Ranking variants of a minibinder against ClpS

ClpS is a bacterial adapter protein that delivers substrates to the ATP-dependent Clp protease. The site considered here was a helical surface on which nonpolar side chains lie among charged ones.

Target sequence: MGAPDQDNGFTGQSGVGTRTAPSTRLRLTPPSLWKVILHNDDFTTRDFVVQILTSVFRKPEAEAVRIMMDVHRKGTGVAGIYPYDVADTKVAQVRTLAEAREFPLLCTLEPEA

Starting binder, 76 residues: SAAEKIVKKFQKSLADIGKKYPKPSQAKEAAHDVIDAFFKALSDLKKEVPDKEIYEAAIDKTYELGTDFIAENLHQ

Nothing was measured in the laboratory: all structures and effects on binding were a model's predictions.

At the start, the binder's second helix set Lys28 against target Glu61, Ile35 against Val65 and Met68, Phe38 against Met69, and Phe39 against Arg46, Met68 and His72. On its third helix, Asp60 formed a salt bridge with target Arg73, Tyr63 lay across Met69, Asp70 and Arg73, and Ile70 met Ala62 and Arg66. Each mutant of the binder was compared with the best design so far, called the reference, and its mutations were kept only if it ranked better.

L74A, in the third helix, reduced predicted binding. Leu74 had only grazed target Ala62, yet with alanine there the binder could not be placed with confidence. So slight a contact does not explain the loss; the leucine may have supported the binder's own fold.

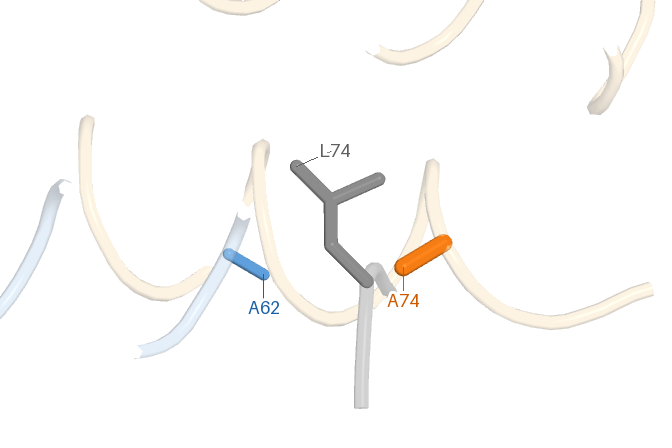
L74A beside target Ala62, with the old side chain in gray, the new one in orange and the target residue in blue. Each close-up shows one of several predicted models, with close polar atoms joined by dashes; a bond that most other predictions lack is treated as absent in the text.

The mutant F39N, altered in the second helix, ranked worse. The ring of Phe39 had rested against target Arg46, Met68 and His72, and no reliable complex emerged without it. Asparagine is smaller and polar, and probably could not cover the same surface.

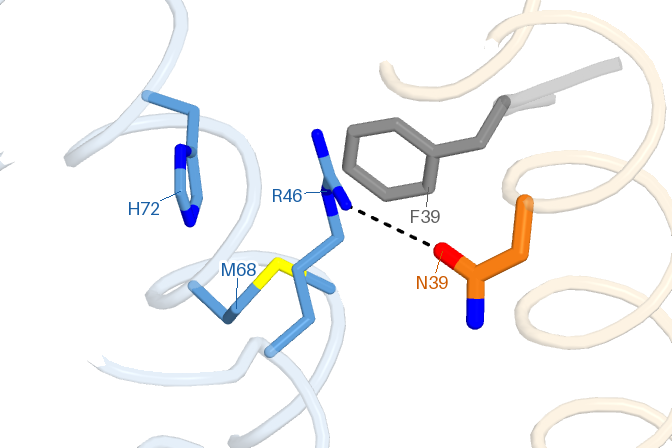
F39N with target Arg46, Met68 and His72.

G66L and I70M, made together in the third helix, reduced predicted binding. Gly66 had lain just within reach of target Met69, while Ile70 had met Ala62 and Arg66. The mutant's placement was uncertain. Leucine may have crowded a tight space, or flexible methionine may have fitted less well than branched isoleucine, but the effects could not be separated.

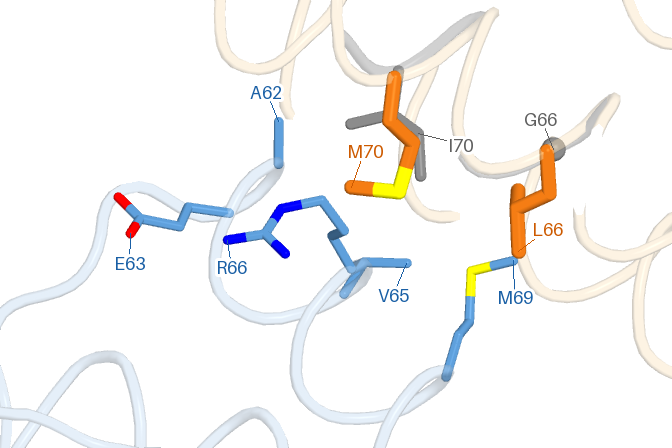
G66L and I70M laid onto the reference pose, with target Ala62, Glu63, Val65, Arg66 and Met69.

With Y63F, also in the third helix, the design ranked worse. Tyr63 had contacted target Met69, Asp70 and Arg73 and made a hydrogen bond to Asp70. Phenylalanine keeps the ring and lacks only the hydroxyl, so the absence of a dependable bound structure suggests that this polar group helped to position the binder.

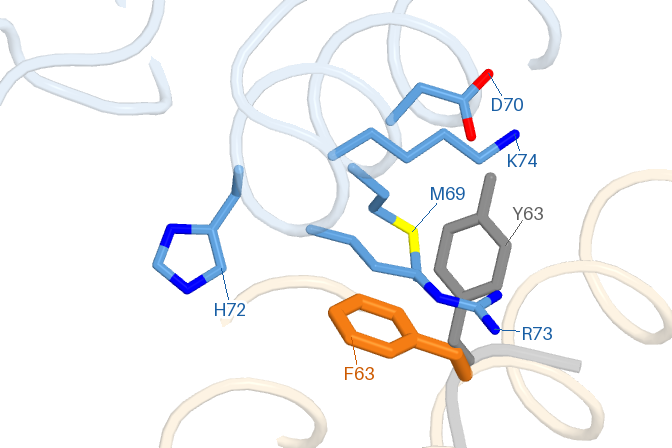
Y63F among target Met69, Asp70, His72, Arg73 and Lys74.

F38V, in the second helix, left predicted binding essentially unchanged. Valine touched target Met69 as phenylalanine had, although binder Tyr63 no longer packed against target Asp70. A ring was apparently dispensable at position 38 in this setting. The starting design remained the reference.

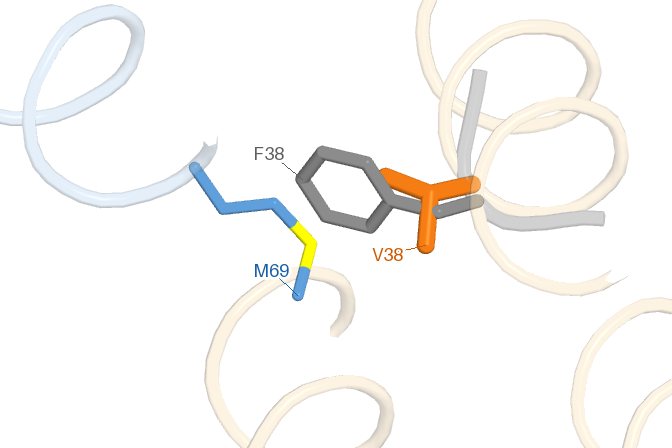
F38V next to target Met69.

A mutant combining F39L with Q76R, at the binder's C terminus, ranked worse and had no well-defined binding mode. Gln76 had only brushed target Pro60, whereas Phe39 had engaged Arg46, Met68 and His72. Loss of the flat ring is therefore the likelier cause, although neither mutation was tested alone.

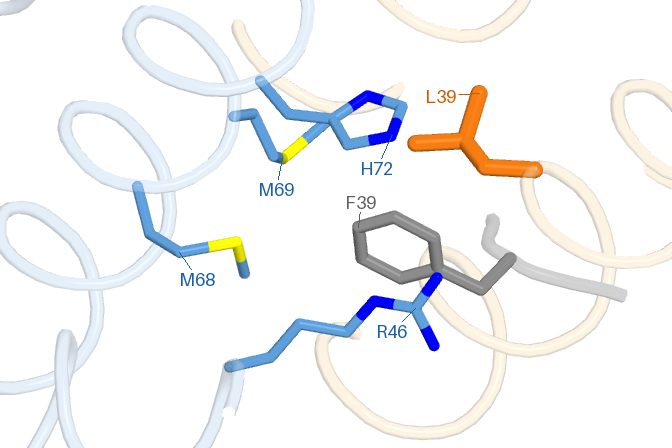
F39L laid onto the reference pose, with target Arg46, Met68, Met69 and His72.

H75L, in the C-terminal loop, greatly improved predicted binding. His75 had made no lasting contact with the target, but leucine settled against Ala62 and Glu63. Elsewhere, binder Ala31 gained contact with target Ala62 and Val65, and binder His32 formed a hydrogen bond to target Glu61. Leucine suits an alanine methyl group and the carbon stem of a glutamate, and it may have seated this whole end of the interface. This mutant became the reference.

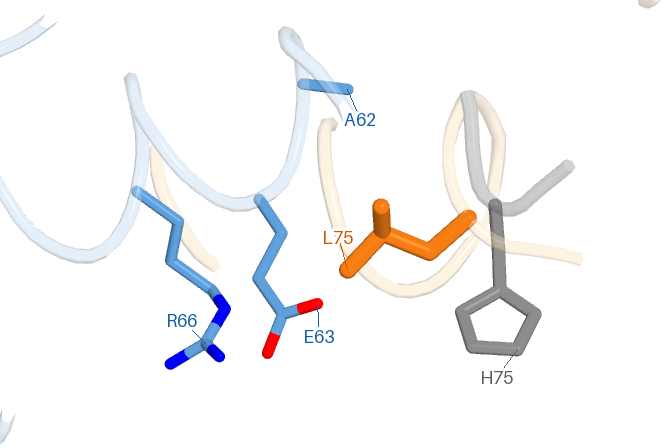
H75L with target Ala62, Glu63 and Arg66.

On that background, F39Y ranked far worse. The model could no longer settle on a complex, although only a hydroxyl had been added to the ring facing target Arg46, Met68 and His72. The site probably offered that group either too little room or no hydrogen-bonding partner to replace water.

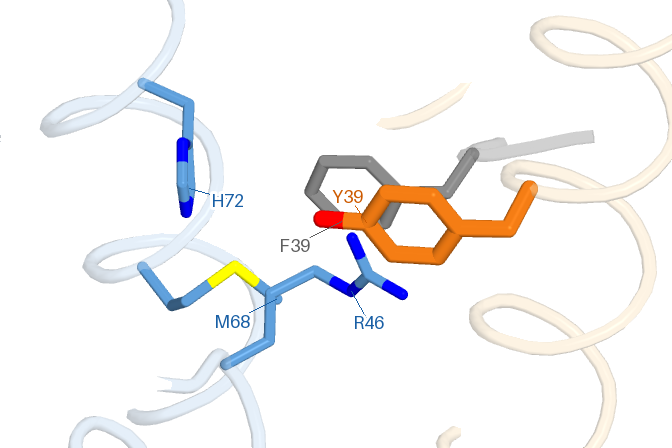
F39Y beside target Arg46, Met68 and His72.

At the neighboring position, F38Y sharply reduced predicted binding. Phe38 had leaned on target Met69, and the tyrosine mutant gave no trustworthy arrangement of the two proteins. A longer side chain with a polar tip may have been hard to accommodate among the residues then surrounding it.

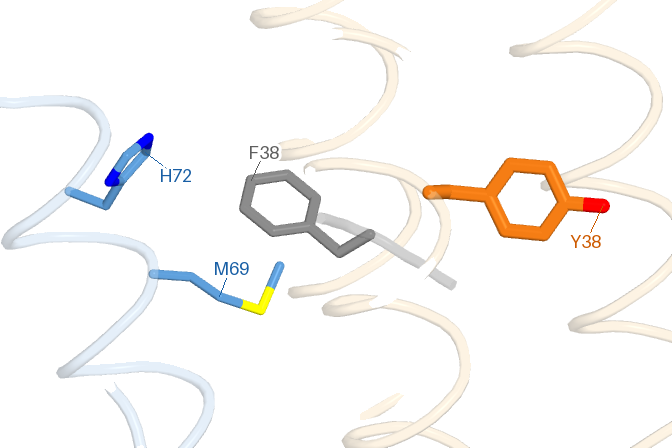
F38Y laid onto the reference pose, with target Met69 and His72.

L42E, one turn farther along the second helix, ranked far better. Leu42 had scarcely reached target His72, whereas glutamate both lay against it and formed a hydrogen bond with it. Binder Phe38 also gained contact with His72, while binder Tyr63 lost a hydrogen bond that it had made to target Lys74 in the reference. A carboxylate can accept a hydrogen bond from a histidine ring, as leucine cannot, which plausibly explains the gain. The new reference carried H75L and L42E.

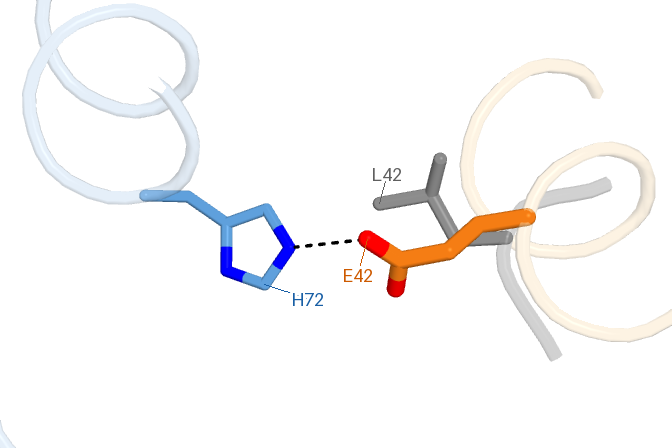
L42E next to target His72.

When F39V was introduced, predicted binding was greatly reduced, and the binder's position became uncertain. Valine is nonpolar but short, and presumably could not span target Arg46, Met68 and His72 as phenylalanine had. Hydrophobic character alone seemed insufficient here.

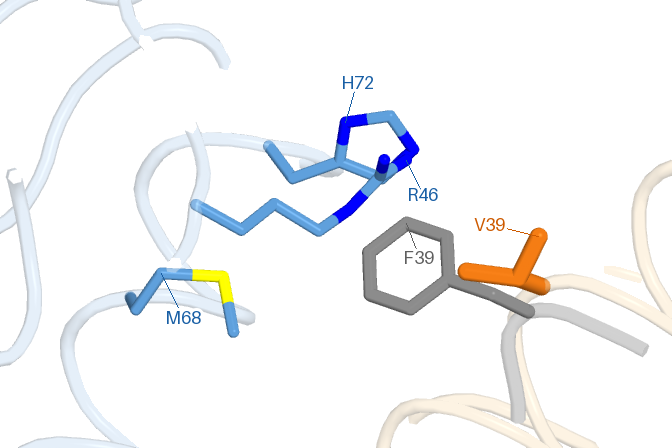
F39V with target Arg46, Met68 and His72.

The G66V mutant ranked far worse and could not be docked reliably. Glycine had made only marginal contact with target Met69, but a residue without a side chain can matter for the room it leaves. Crowding would account for both this result and that of the earlier mutant containing Leu66.

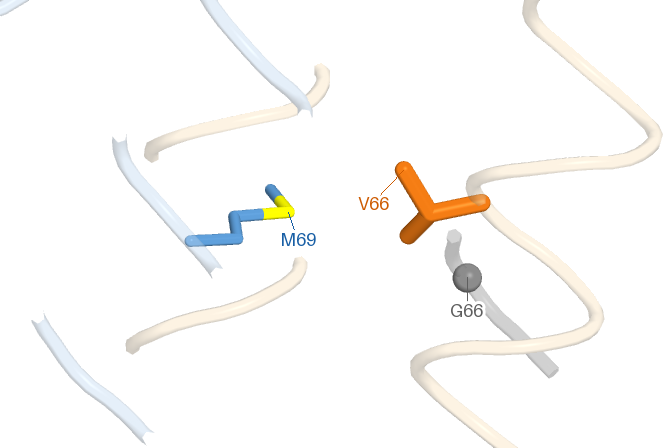
G66V beside target Met69.

Together, Y63D and L74A strongly reduced predicted binding. Tyr63 had covered target Met69, Asp70, Arg73 and Lys74 and hydrogen-bonded to Asp70; aspartate replaced all this with a salt bridge to Arg73. Ala74 lost the leucine's light touch on target Ala62. The binder also shifted: its Ala31 moved from target Ala62 and Val65 to Glu61, its His32 gained a hydrogen bond to Asp47, and its Lys28 lost a salt bridge to Glu61. The new charge pair was probably a poor exchange for the ring, but L74A had been unfavorable alone and may have shared the responsibility.

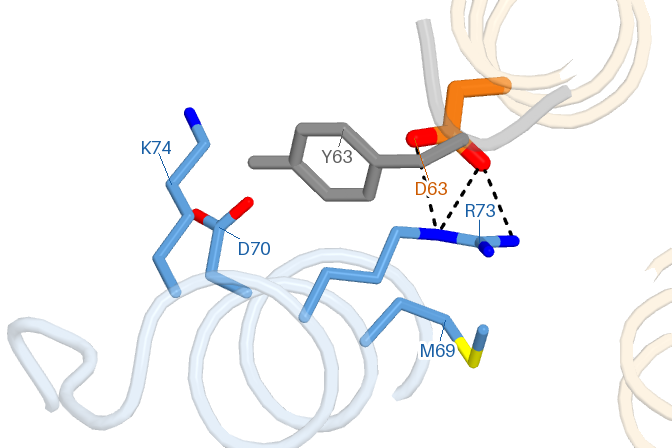
Y63D with target Met69, Asp70, Arg73 and Lys74.

L74R ranked far worse, yielding no credible complex. As with alanine, the faint contact between Leu74 and target Ala62 offered little explanation. That both a small residue and a long, charged one fared poorly suggests a need for nonpolar bulk at the end of the third helix.

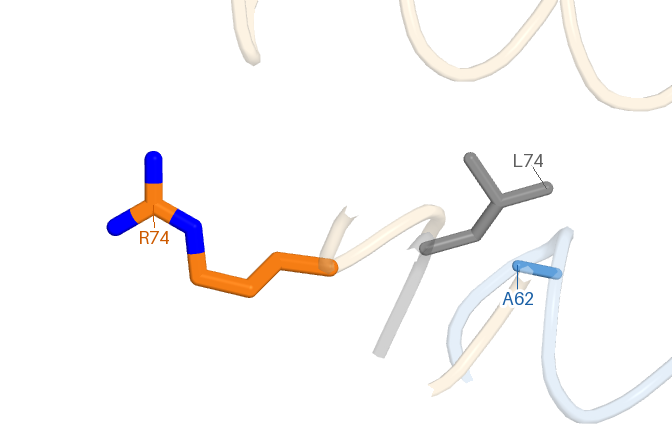
L74R next to target Ala62.

Pairing F39R with I70L reduced predicted binding by a wide margin and left the bound geometry unresolved. Arginine brought positive charge to a position that had faced target Arg46, Met68 and His72, where Arg46 could have repelled it. Leucine altered the branching of the side chain that had met target Ala62 and Arg66. Either mutation could have contributed.

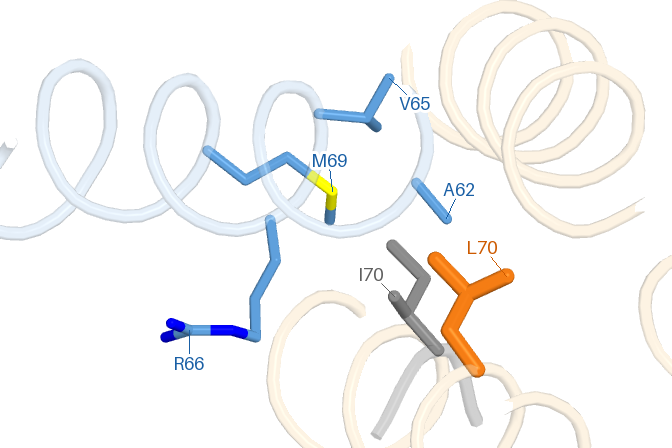
I70L laid onto the reference pose, with target Ala62, Val65, Arg66 and Met69.

With F38L, the design ranked far worse. Phe38 by now contacted both target Met69 and His72, and the leucine mutant had no convincing fit to the site. Smaller size is not a sufficient explanation, because valine had been tolerated in the starting design. The ring may have mattered more once it reached His72, or the shape of leucine may have been unsuitable.

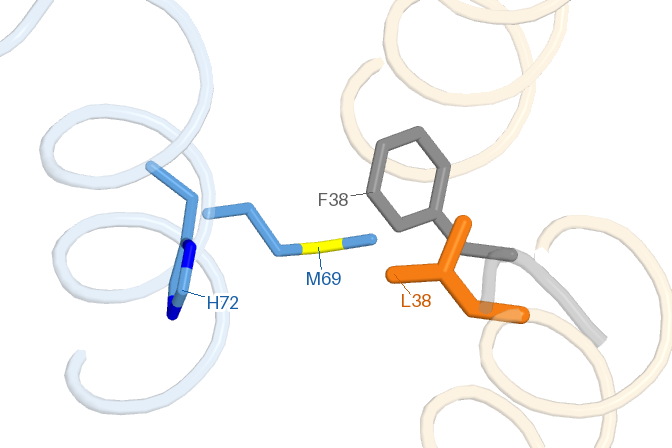
F38L with target Met69 and His72.

L75F, in the terminal loop, greatly reduced predicted binding. Leu75 had fitted against target Ala62 and Glu63, but phenylalanine left the binder without a secure placement. Histidine had also been inferior here, so this patch appeared to prefer an aliphatic side chain to a rigid ring.

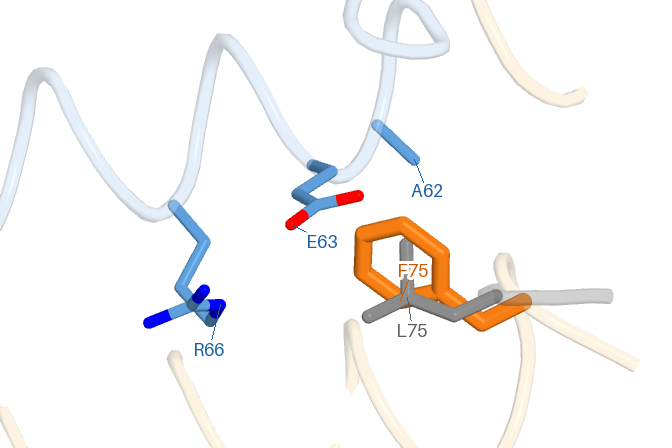
L75F beside target Ala62, Glu63 and Arg66.

I35A and F38Y, a turn apart on the second helix, together improved predicted binding. Ile35 had contacted target Val65 and Met68, whereas alanine met Met69. Tyr38 retained the contact with Met69 but not that with His72. Binder His32 gained packing against target Val65, while binder Lys28 lost its salt bridge to Glu61 and binder Tyr63 its contact with Met69.

F38Y alone had ranked far worse, so shortening residue 35 may have made room for the tyrosine. However, I35A was never tested alone, and the earlier tyrosine mutant had also lacked Glu42, so the gain can be assigned only to the pair. Both mutations joined H75L and L42E in the reference.

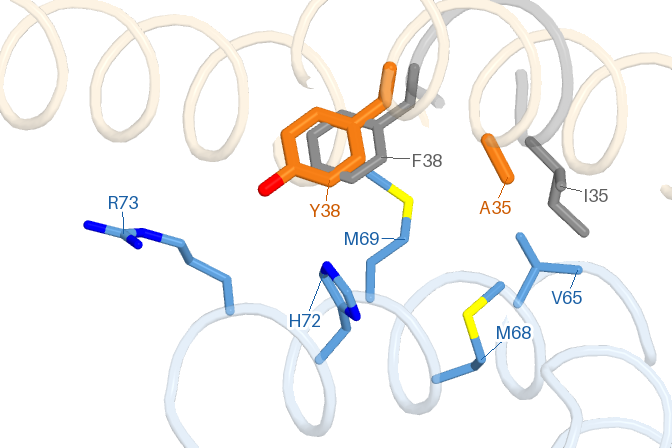
I35A and F38Y with target Val65, Met68, Met69, His72 and Arg73.

A27L and A35L, both in the second helix, gave a mutant that ranked worse. Ala27 had lightly touched target Ala62, and leucine found no consistent partner on the target. Leu35 contacted target Val65 and Met68 in place of Met69, much as isoleucine had. Binder Tyr63 regained target Met69, and binder His32 lost Val65. This partial return to the earlier contacts fits a preference for a small residue beside Tyr38, although Leu27 may have carried its own cost.

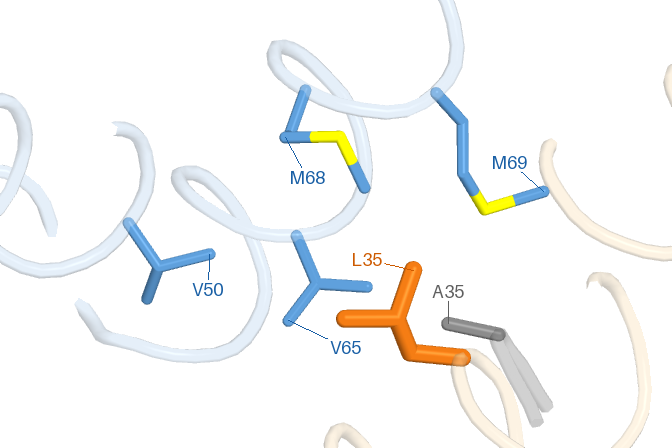
A35L with target Val50, Val65, Met68 and Met69.

The best design of the series thus carried I35A, F38Y, L42E and H75L. It ranked far better than the starting design, and its interface was predicted with confidence.

Final sequence: SAAEKIVKKFQKSLADIGKKYPKPSQAKEAAHDVADAYFKAESDLKKEVPDKEIYEAAIDKTYELGTDFIAENLLQ

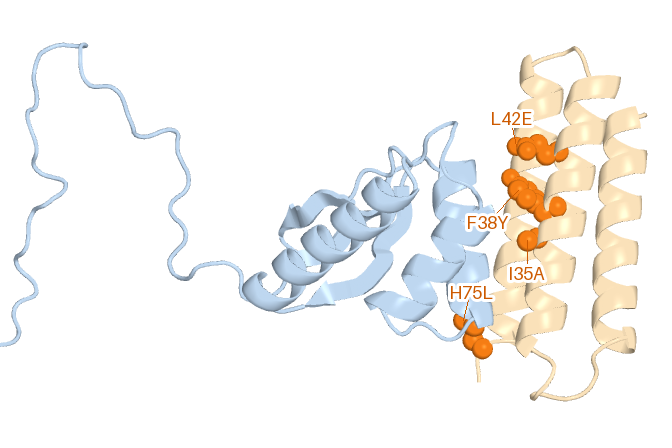
The whole final complex, with the target in pale blue, the binder in pale orange and the side chains changed by I35A, F38Y, L42E and H75L as orange spheres.

Against this face of ClpS, the predictions favored a binder that covered the nonpolar stretch from target Ala62 to Met69 and supplied polar partners around it. On the binder's second helix, they favored phenylalanine at 39 against target Arg46, Met68 and His72, and glutamate at 42 to hydrogen-bond with His72. A small Ala35 paired with Tyr38 covered target Met69, while binder Lys28, Ala31 and His32 met the patch formed by target Glu61, Ala62 and Val65.

On the third helix, the preferred residue at 63 was tyrosine, with its ring against target Arg73 and Lys74 and a hydrogen bond to Asp70. Binder Glu56 and Asp60 formed salt bridges with target Arg73, binder Ile59 lay against that arginine, and binder Thr67 and Ile70 met target Arg66, although none of these was varied alone. In the terminal loop, leucine at 75 was favored against target Ala62 and Glu63.

The predictions argued against replacing Phe39, even with tyrosine, and against removing the hydroxyl of Tyr63 or placing a ring at 75. They also disfavored leucine at 38, tyrosine at 38 beside a bulky residue 35, and the changes tried at Gly66 and Leu74, which appeared to matter despite making little contact with the target.